# Side-chain edits in a minibinder against Ribonuclease D

Target, Ribonuclease D: MTIALDKITLHRGDLPDDLDLGNAVAIDCETMGLDPHRDRLCLVQLSSGDGTAHLVQIARGQDAAPNLARLLTDRAVLKLFHFGRFDIAAMYHTFGALAEPVWCSKIASRLVRTYTDRHGLKALLSELLGEDISKLQQTSDWGAEELTKDQMAYAASDVLYLHRLKEALDARLAREERTELAQACFDFLPTRAKLDLIGYPDTDIFAHS

Starting minibinder, 67 residues: GEEARERFKEQLAELLEKFREEYEEEIKGVDFSSVEELYFMALGLAKENDDIFYELRKIEDEYYANQ

This is the structural model for those sequences.
Amino acid sequence: MTIALDKITLHRGDLPDDLDLGNAVAIDCETMGLDPHRDRLCLVQLSSGDGTAHLVQIARGQDAAPNLARLLTDRAVLKLFHFGRFDIAAMYHTFGALAEPVWCSKIASRLVRTYTDRHGLKALLSELLGEDISKLQQTSDWGAEELTKDQMAYAASDVLYLHRLKEALDARLAREERTELAQACFDFLPTRAKLDLIGYPDTDIFAHS
Amino acid sequence: GEEARERFKEQLAELLEKFREEYEEEIKGVDFSSVEELYFMALGLAKENDDIFYELRKIEDEYYANQ
Repeated sequence: MTIALDKITLHRGDLPDDLDLGNAVAIDCETMGLDPHRDRLCLVQLSSGDGTAHLVQIARGQDAAPNLARLLTDRAVLKLFHFGRFDIAAMYHTFGALAEPVWCSKIASRLVRTYTDRHGLKALLSELLGEDISKLQQTSDWGAEELTKDQMAYAASDVLYLHRLKEALDARLAREERTELAQACFDFLPTRAKLDLIGYPDTDIFAHS
Repeated sequence: GEEARERFKEQLAELLEKFREEYEEEIKGVDFSSVEELYFMALGLAKENDDIFYELRKIEDEYYANQ
């Protein structure tokens, strides 16, 4: 399912002043690759869960987005991610703003869907919400100065469902009596992202060897 | 180097084949002779699937270490 373009707002450089996205905001990122020290952040996607999305295009060399940074560090606003570890690290590296508090559908899924190894967003949406998203891409240069309409629709789609996923996954966490365990994992996620950036991306810091 | 790029291409192809069952509709249209198409597909899948993420990260690290 592809979001209609009139539901997407593109911002260059930062969110506008005084944008109210509510107290729970879905966030995703696009980058040039998987190492924040090498591969720049290109796009931040946000949704309040109302069926619309905001895209913030990040320019080459840009190291600040004050309005976005304020949202990321606002402790009254919960940030929802799928696989938030990478996105948190990329935004912290780029803006110096550590997202807190956070919720992560990947962590929640691993704690309650122990019958499967499939914890990707596509699998979650299909099983929990009956939604089928396409991950097809014709071009993927997220660093291009002008994003195509297809790129915008594709990028926006990844943030449309996290509020509904949270509702479903939180119910399963409660049923399995794992809500507090999950919360502790979410609380650690920003620290995990910082460890990734300072040279421990493949290290279980708790391991004996 | 040309050897590093060819190895990168081979590793990307192997990664996508490993996950073809889960992502068949996405992968079936990819031109496996194109390093760029292989990489962009893998990168798009990696952001939503952390098994792909960590394997692609290793492939990237090896490629950049051998340039």

The site on the target combines a nonpolar patch, formed by L34, F83 and F86, with many charged residues. These include the acidic D28, E30 and D158 and the basic R38, K106, R110, R118 and K122. One target loop carries M32 through D35, and another carries Q137 through D141. Every structure and every binding verdict here comes from computation, not measurement.

The starting binder meets this surface mainly through its third and fourth helices. Binder residues L43, A46, F53, L56, R57 and E60 gather around target L34, while binder K47 forms salt bridges with target D28 and E30. Each variant is made from, and compared with, the current lead, which at first is the starting design.

## L56M

The predicted binding verdict for L56M in the binder is steady. Leucine in the fourth helix rests against target L34, and methionine, similarly sized and nonpolar but more flexible, does the same. Elsewhere, binder E26 gains a hydrogen bond to the backbone of target K135, without evident benefit. The edit is not kept.

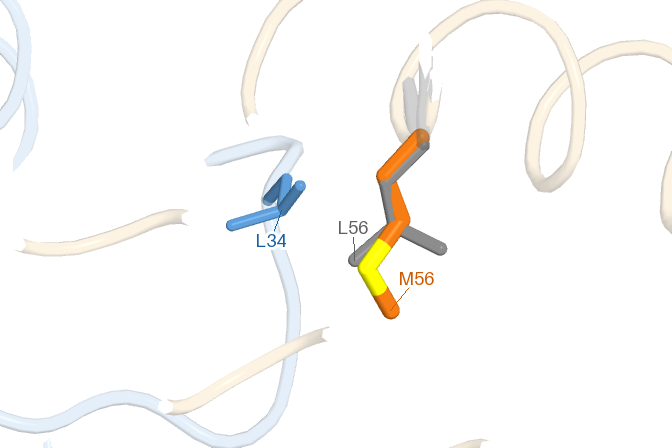
L56M beside target L34, with the old side chain in gray, the new one in orange and the target residue in blue. In every panel, a dashed line is a polar contact in that particular model; a bond that most other predictions lack is treated as absent in the text.

## D50Q

The modelled outcome of D50Q for engagement of the target is essentially no change. Aspartate in the fourth helix lies against target F83 and K106 and forms a salt bridge with the lysine. Glutamine keeps both neighbours and substitutes a hydrogen bond, while binder M41 and R57 add contacts elsewhere. A neutral polar group therefore seems adequate here, but the current lead retains D50.

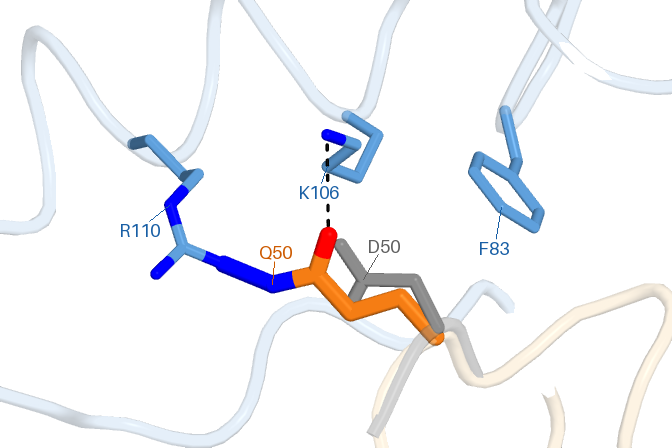
D50Q with target F83, K106 and R110.

## E25R + D50L

Introducing E25R + D50L is predicted to lower binding. In the second helix, E25 has no stable partner, whereas arginine forms a salt bridge with target D132. Leucine at position 50 still touches target F83 but gives up K106. Since glutamine is tolerated there, losing a polar partner for the lysine is a plausible cause, although the two edits are not separated. Both are discarded.

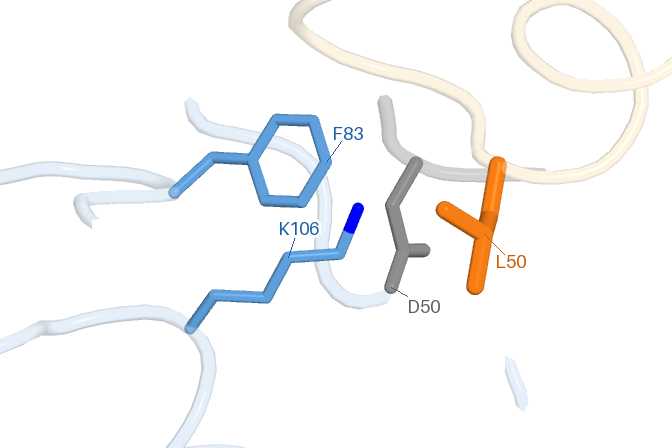
D50L with target F83 and K106.

## F40A

For F40A, the computed verdict is improved binding. Phenylalanine in the third helix lies against target S140, and the much smaller alanine meets the adjacent T139 instead. This exchange alone does not explain the gain, though a bulky aromatic ring may be a poor fit beside such a polar loop. The variant becomes the current lead.

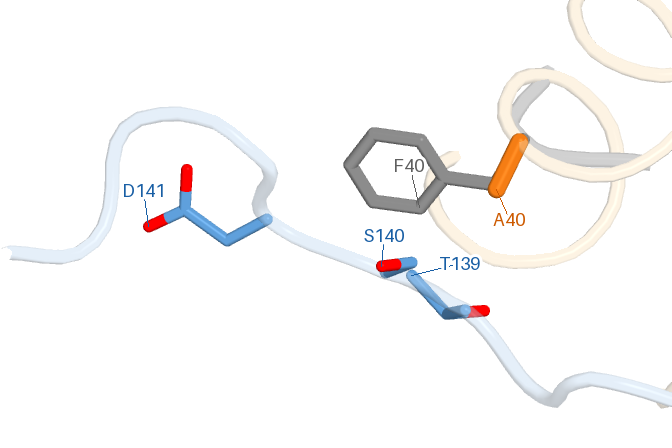
F40A with target T139, S140 and D141.

## L56I

The predicted outcome of L56I for target engagement is a large loss. Isoleucine still contacts target L34, but other interactions disappear: binder L43 leaves target G33, binder K47 leaves target F86, and binder E60 loses its hydrogen bond to the L34 backbone. Isoleucine branches closer to the main chain than leucine or methionine, which may disturb how the helices sit on the target. The current lead keeps L56.

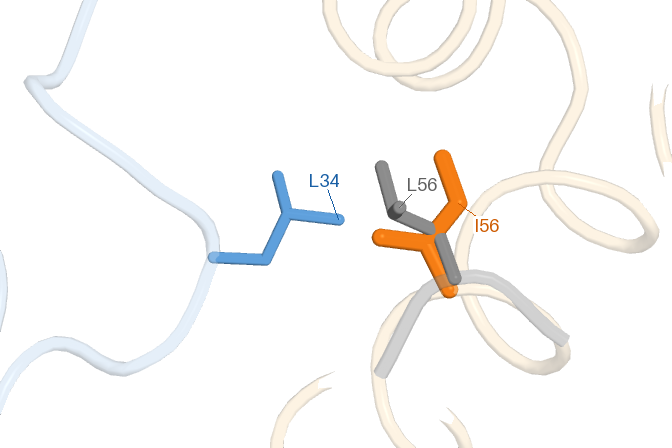
L56I beside target L34.

## E37A

Introducing E37A is expected to leave binding intact. In the current lead, this third-helix glutamate touches target T139, whereas alanine has no lasting contact. Binder A40 gains target Q138, while binder Y23 loses target K122 and binder E48 loses a main-chain hydrogen bond with target L121. The glutamate appears dispensable, but this variant is not adopted.

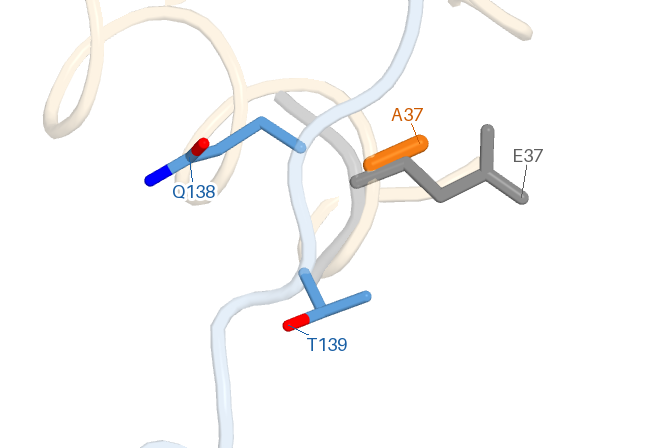
E37A with target Q138 and T139.

## E60W

The modelled verdict for E60W is much weaker binding. Glutamate in the fourth helix touches target L34, hydrogen-bonds to its backbone and forms a salt bridge with target R38, despite lying near the acidic D39. Tryptophan merely leans on R38. Binder A46 also loses L34, and binder K47 loses a hydrogen bond to target T31. A large ring apparently cannot replace the carboxylate's polar interactions, and the edit is dropped.

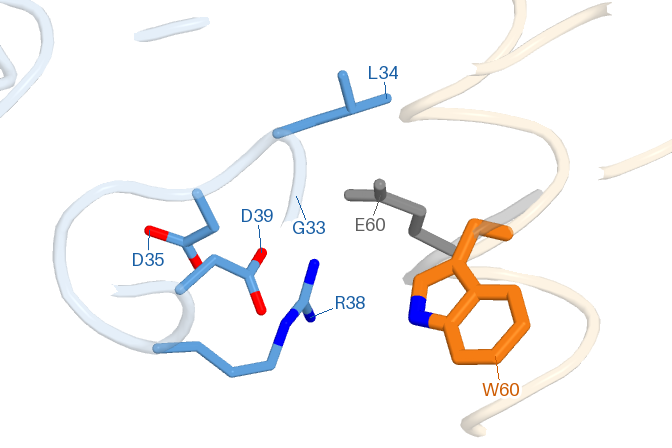
E60W with target G33, L34, D35, R38 and D39.

## E26L + R57Q

The computed outcome of E26L + R57Q for engagement of the target is a loss. In the second helix, E26 pairs with target K122 and touches K135, while leucine contacts Q137 instead. In the fourth helix, R57 lies along target L34 and pairs with D202, both of which glutamine only grazes. Binder Y23, A46 and K47 lose contacts too. Each edit removes a salt bridge, so either could be responsible, and neither is kept.

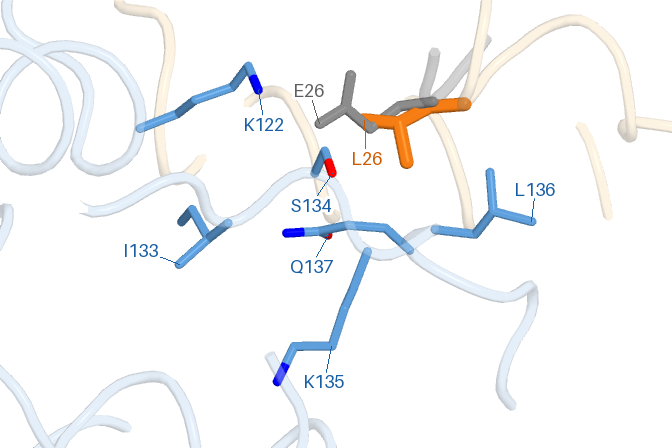
E26L with target K122 and the stretch from I133 to Q137.

## G29N + E36K + E37A + Y64H

Introducing G29N + E36K + E37A + Y64H is predicted to raise binding. Loop position 29 and third-helix position 36 have no stable target contact before or after. Alanine at 37 gives up target T139, and histidine at 64, in the fourth helix, lies against target R38 as tyrosine does.

These contacts do not account for the gain. Removing two acidic side chains and adding a basic one might suit the region around target D141, but no single edit can be credited, and E37A alone makes no clear difference. All four pass into the current lead.

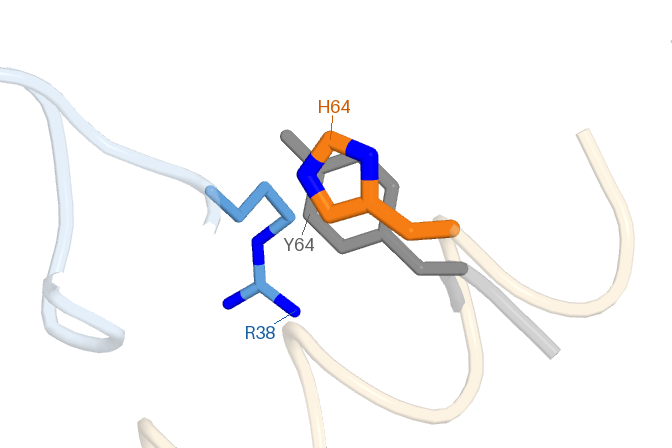
Y64H beside target R38.

## F53Y + D61S

With F53Y + D61S in the fourth helix, the predicted verdict is worsened binding. Tyrosine keeps the phenylalanine's contacts with target L34, F83 and F86, but brings a hydroxyl to this nonpolar patch. Serine at 61 avoids the like charge of target D35, yet forfeits the salt bridge to target R38. Binder R57 also switches its salt bridge from target D35 to D202. Either a poorly accommodated hydroxyl or the lost pairing with R38 could be the cost, and the current lead is unchanged.

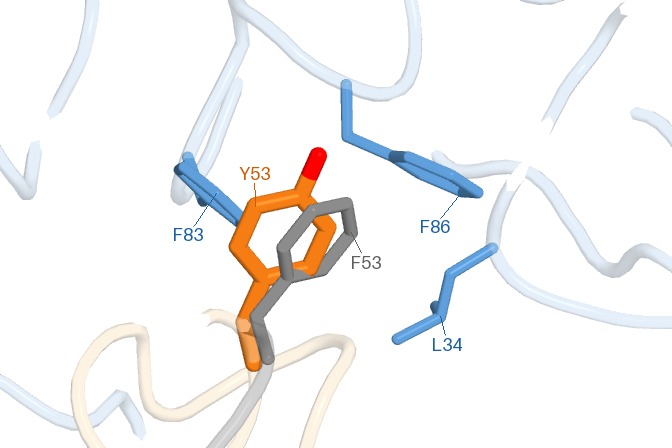
F53Y with target L34, F83 and F86.

## A40R + M41G + E48L + Y54W

The modelled outcome of A40R + M41G + E48L + Y54W for target engagement is a large loss. Arginine at 40 trades target T139 for S140 and a salt bridge with D141, while glycine at 41 nearly loses the methionine's contact with target Q138. Tryptophan at 54 touches target F83 and R85 but lacks the tyrosine's hydrogen bond to R85.

The most extensive change is at third-helix position 48. Glutamate there hydrogen-bonds to the backbone of target L121 and K122, and through its own backbone to target H82, whereas leucine only skims the region around L121. This is a likely contributor, though glycine may also destabilize the helix, and the effects cannot be separated. None of the edits is retained.

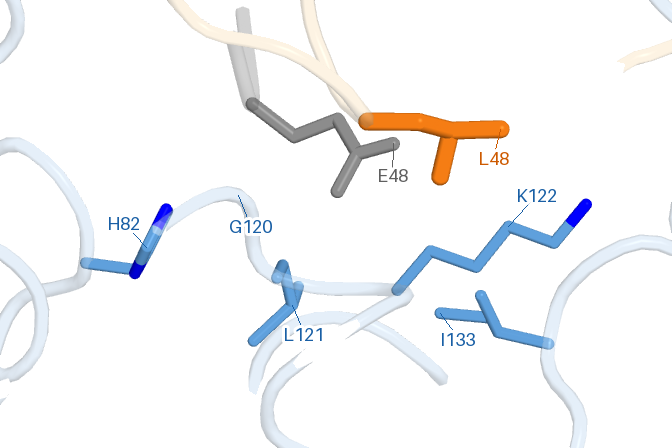
E48L with target H82, G120, L121, K122 and I133.

## Y23F + Y39H

Introducing Y23F + Y39H is expected to strengthen binding. In this background, neither aromatic residue at loop position 23 has a stable target contact. In the third helix, Y39 hydrogen-bonds to the backbone of target M32, while histidine only brushes M32 and G33.

Elsewhere, binder K47 gains a hydrogen bond to the backbone of target C29 and binder A37 reaches target T139, but binder E26, A46 and E48 each lose a contact. This mixed picture offers no clear explanation. Both edits join the current lead.

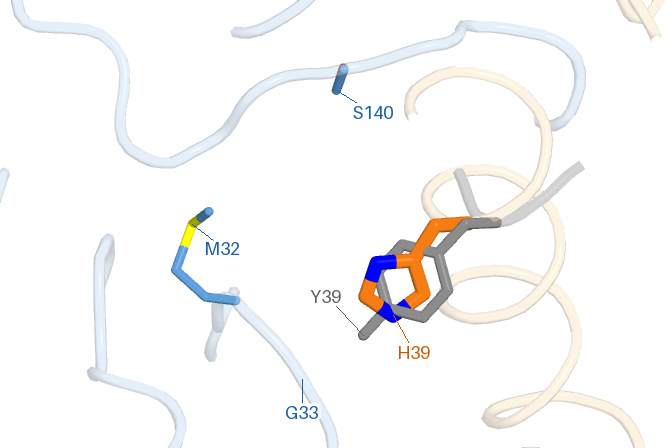
Y39H with target M32, G33 and S140.

## E22R + E25D + A40G + R57L

The computed verdict for E22R + E25D + A40G + R57L is weaker binding. Reversing the charge at first-helix position 22 removes a salt bridge with target R118. Aspartate at the previously unengaged position 25 scarcely reaches target K135, and glycine at 40 loosens the alanine's contacts with target T139 and S140. Leucine at 57 still touches target L34, but lacks the arginine's hydrogen bond to that backbone and its salt bridge with target D35.

Binder K47 also loses its pairing with target D158. The lost salt bridges plausibly matter, although no edit is isolated, and the variant is set aside.

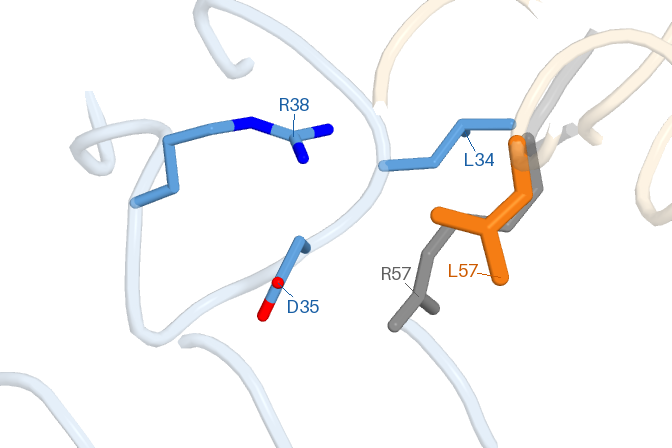
R57L with target L34, D35 and R38.

## N29D

The predicted outcome of N29D for engagement of the target is no appreciable change. Asparagine in this binder loop has no stable partner, and aspartate makes only marginal contact with target Q138, so the added charge probably has little to act on. Binder A37 and M41 lose target T139 and Q137, respectively, at no evident cost. The current lead keeps N29.

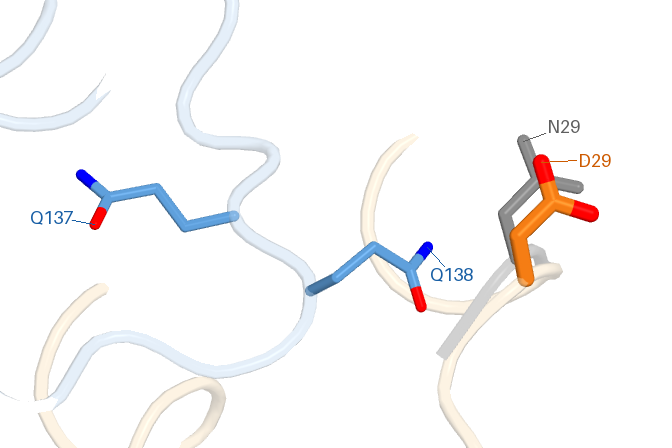
N29D with target Q137 and Q138.

## K36A

Introducing K36A leaves modelled binding about the same. In the current lead, this third-helix lysine forms a salt bridge with target D141. Alanine removes it, and binder A37 also slips away from target T139. The bridge seems to contribute little, as is common for charge pairs exposed to water. The edit is not carried forward.

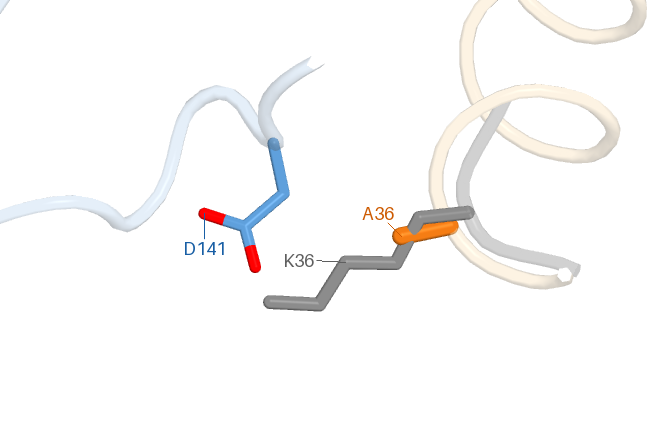
K36A with target D141.

## M41K + E60Q

For M41K + E60Q, the predicted verdict is reduced binding. Methionine in the third helix rests on target Q137, while lysine hardly reaches L136 and Q138. Glutamine at 60 keeps the hydrogen bond to the backbone of target L34, but loses close packing with G33 and L34 and replaces the R38 salt bridge with a hydrogen bond. Binder R57 also loses its own hydrogen bond to the L34 backbone.

Together with E60W, this suggests that negative charge is useful at position 60, though M41K may share the blame. Neither edit is kept.

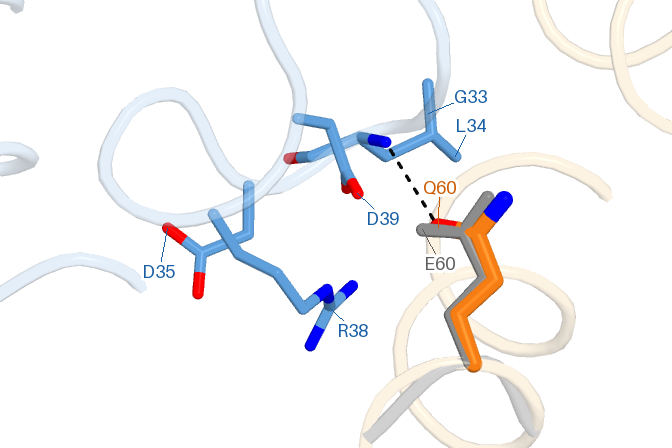
E60Q with target G33, L34, D35, R38 and D39.

## L56F

The computed outcome of L56F for target engagement is a large loss. Phenylalanine touches target L34 as leucine does, but binder K47 loses its salt bridge with target D28, and binder A37 and M41 lose target T139 and Q137. A new pairing between binder R57 and target D202 does not compensate. The rigid ring may displace the surrounding interface where flexible methionine can adapt. The edit is rejected.

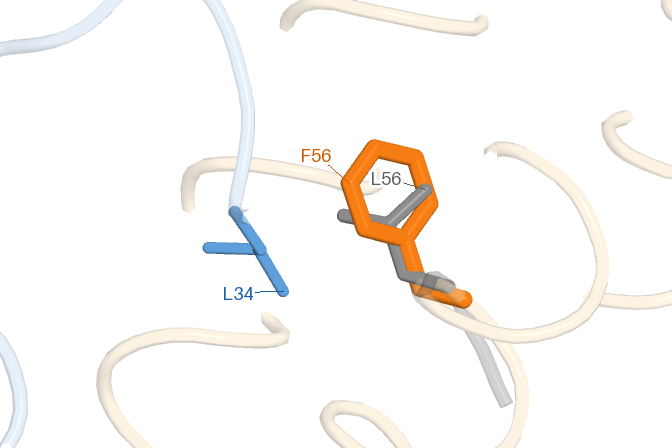
L56F beside target L34.

## The final design and what the target favors

The best design combines Y23F + G29N + E36K + E37A + Y39H + F40A + Y64H. It is predicted to bind far better than the starting design, and its interface is modelled with confidence.

Final minibinder: GEEARERFKEQLAELLEKFREEFEEEIKNVDFSSVKALHAMALGLAKENDDIFYELRKIEDEYHANQ

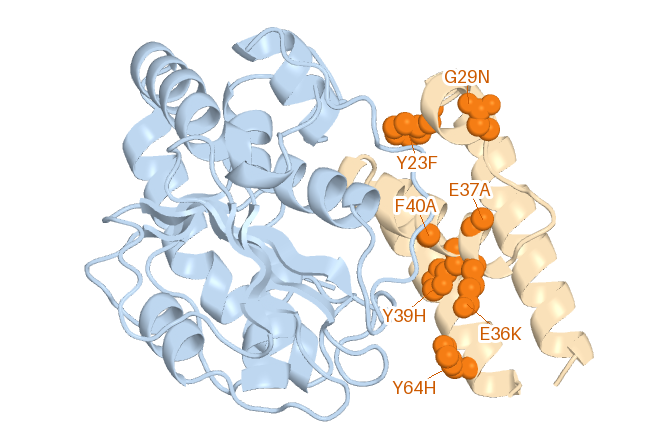
The whole final complex, with the target in pale blue, the binder in pale orange and the side chains that differ from the start as orange spheres.

The predictions favor a nonpolar centre around target L34, built from binder L43, F53 and L56, with F53 also covering target F83 and F86. Shape appears critical at position 56, where leucine or methionine fits but isoleucine and phenylalanine fare far worse.

Around this centre, the favored designs match the target's charges and exposed backbone. Binder E60, which engages target R38 and the L34 backbone, has the clearest support. Evidence from combined edits is less direct, but favors keeping binder E22, E26 and D61 opposite target R118, K122 and R38, binder R57 beside target L34 and D35, and binder E48 against the backbone of target L121 and K122. Position 50 accepts aspartate or glutamine facing target K106. Binder K47 pairs with target D28, E30 and D158, although, like L43, it is never edited.

Beside target T139 and S140, the predictions prefer alanine to phenylalanine at binder position 40, while positions 29, 36 and 37 tolerate the single edits tried. They argue against an aromatic or beta-branched residue at 56, against tryptophan at 60, and against trading the polar partners of the target's backbone and basic residues for nonpolar side chains.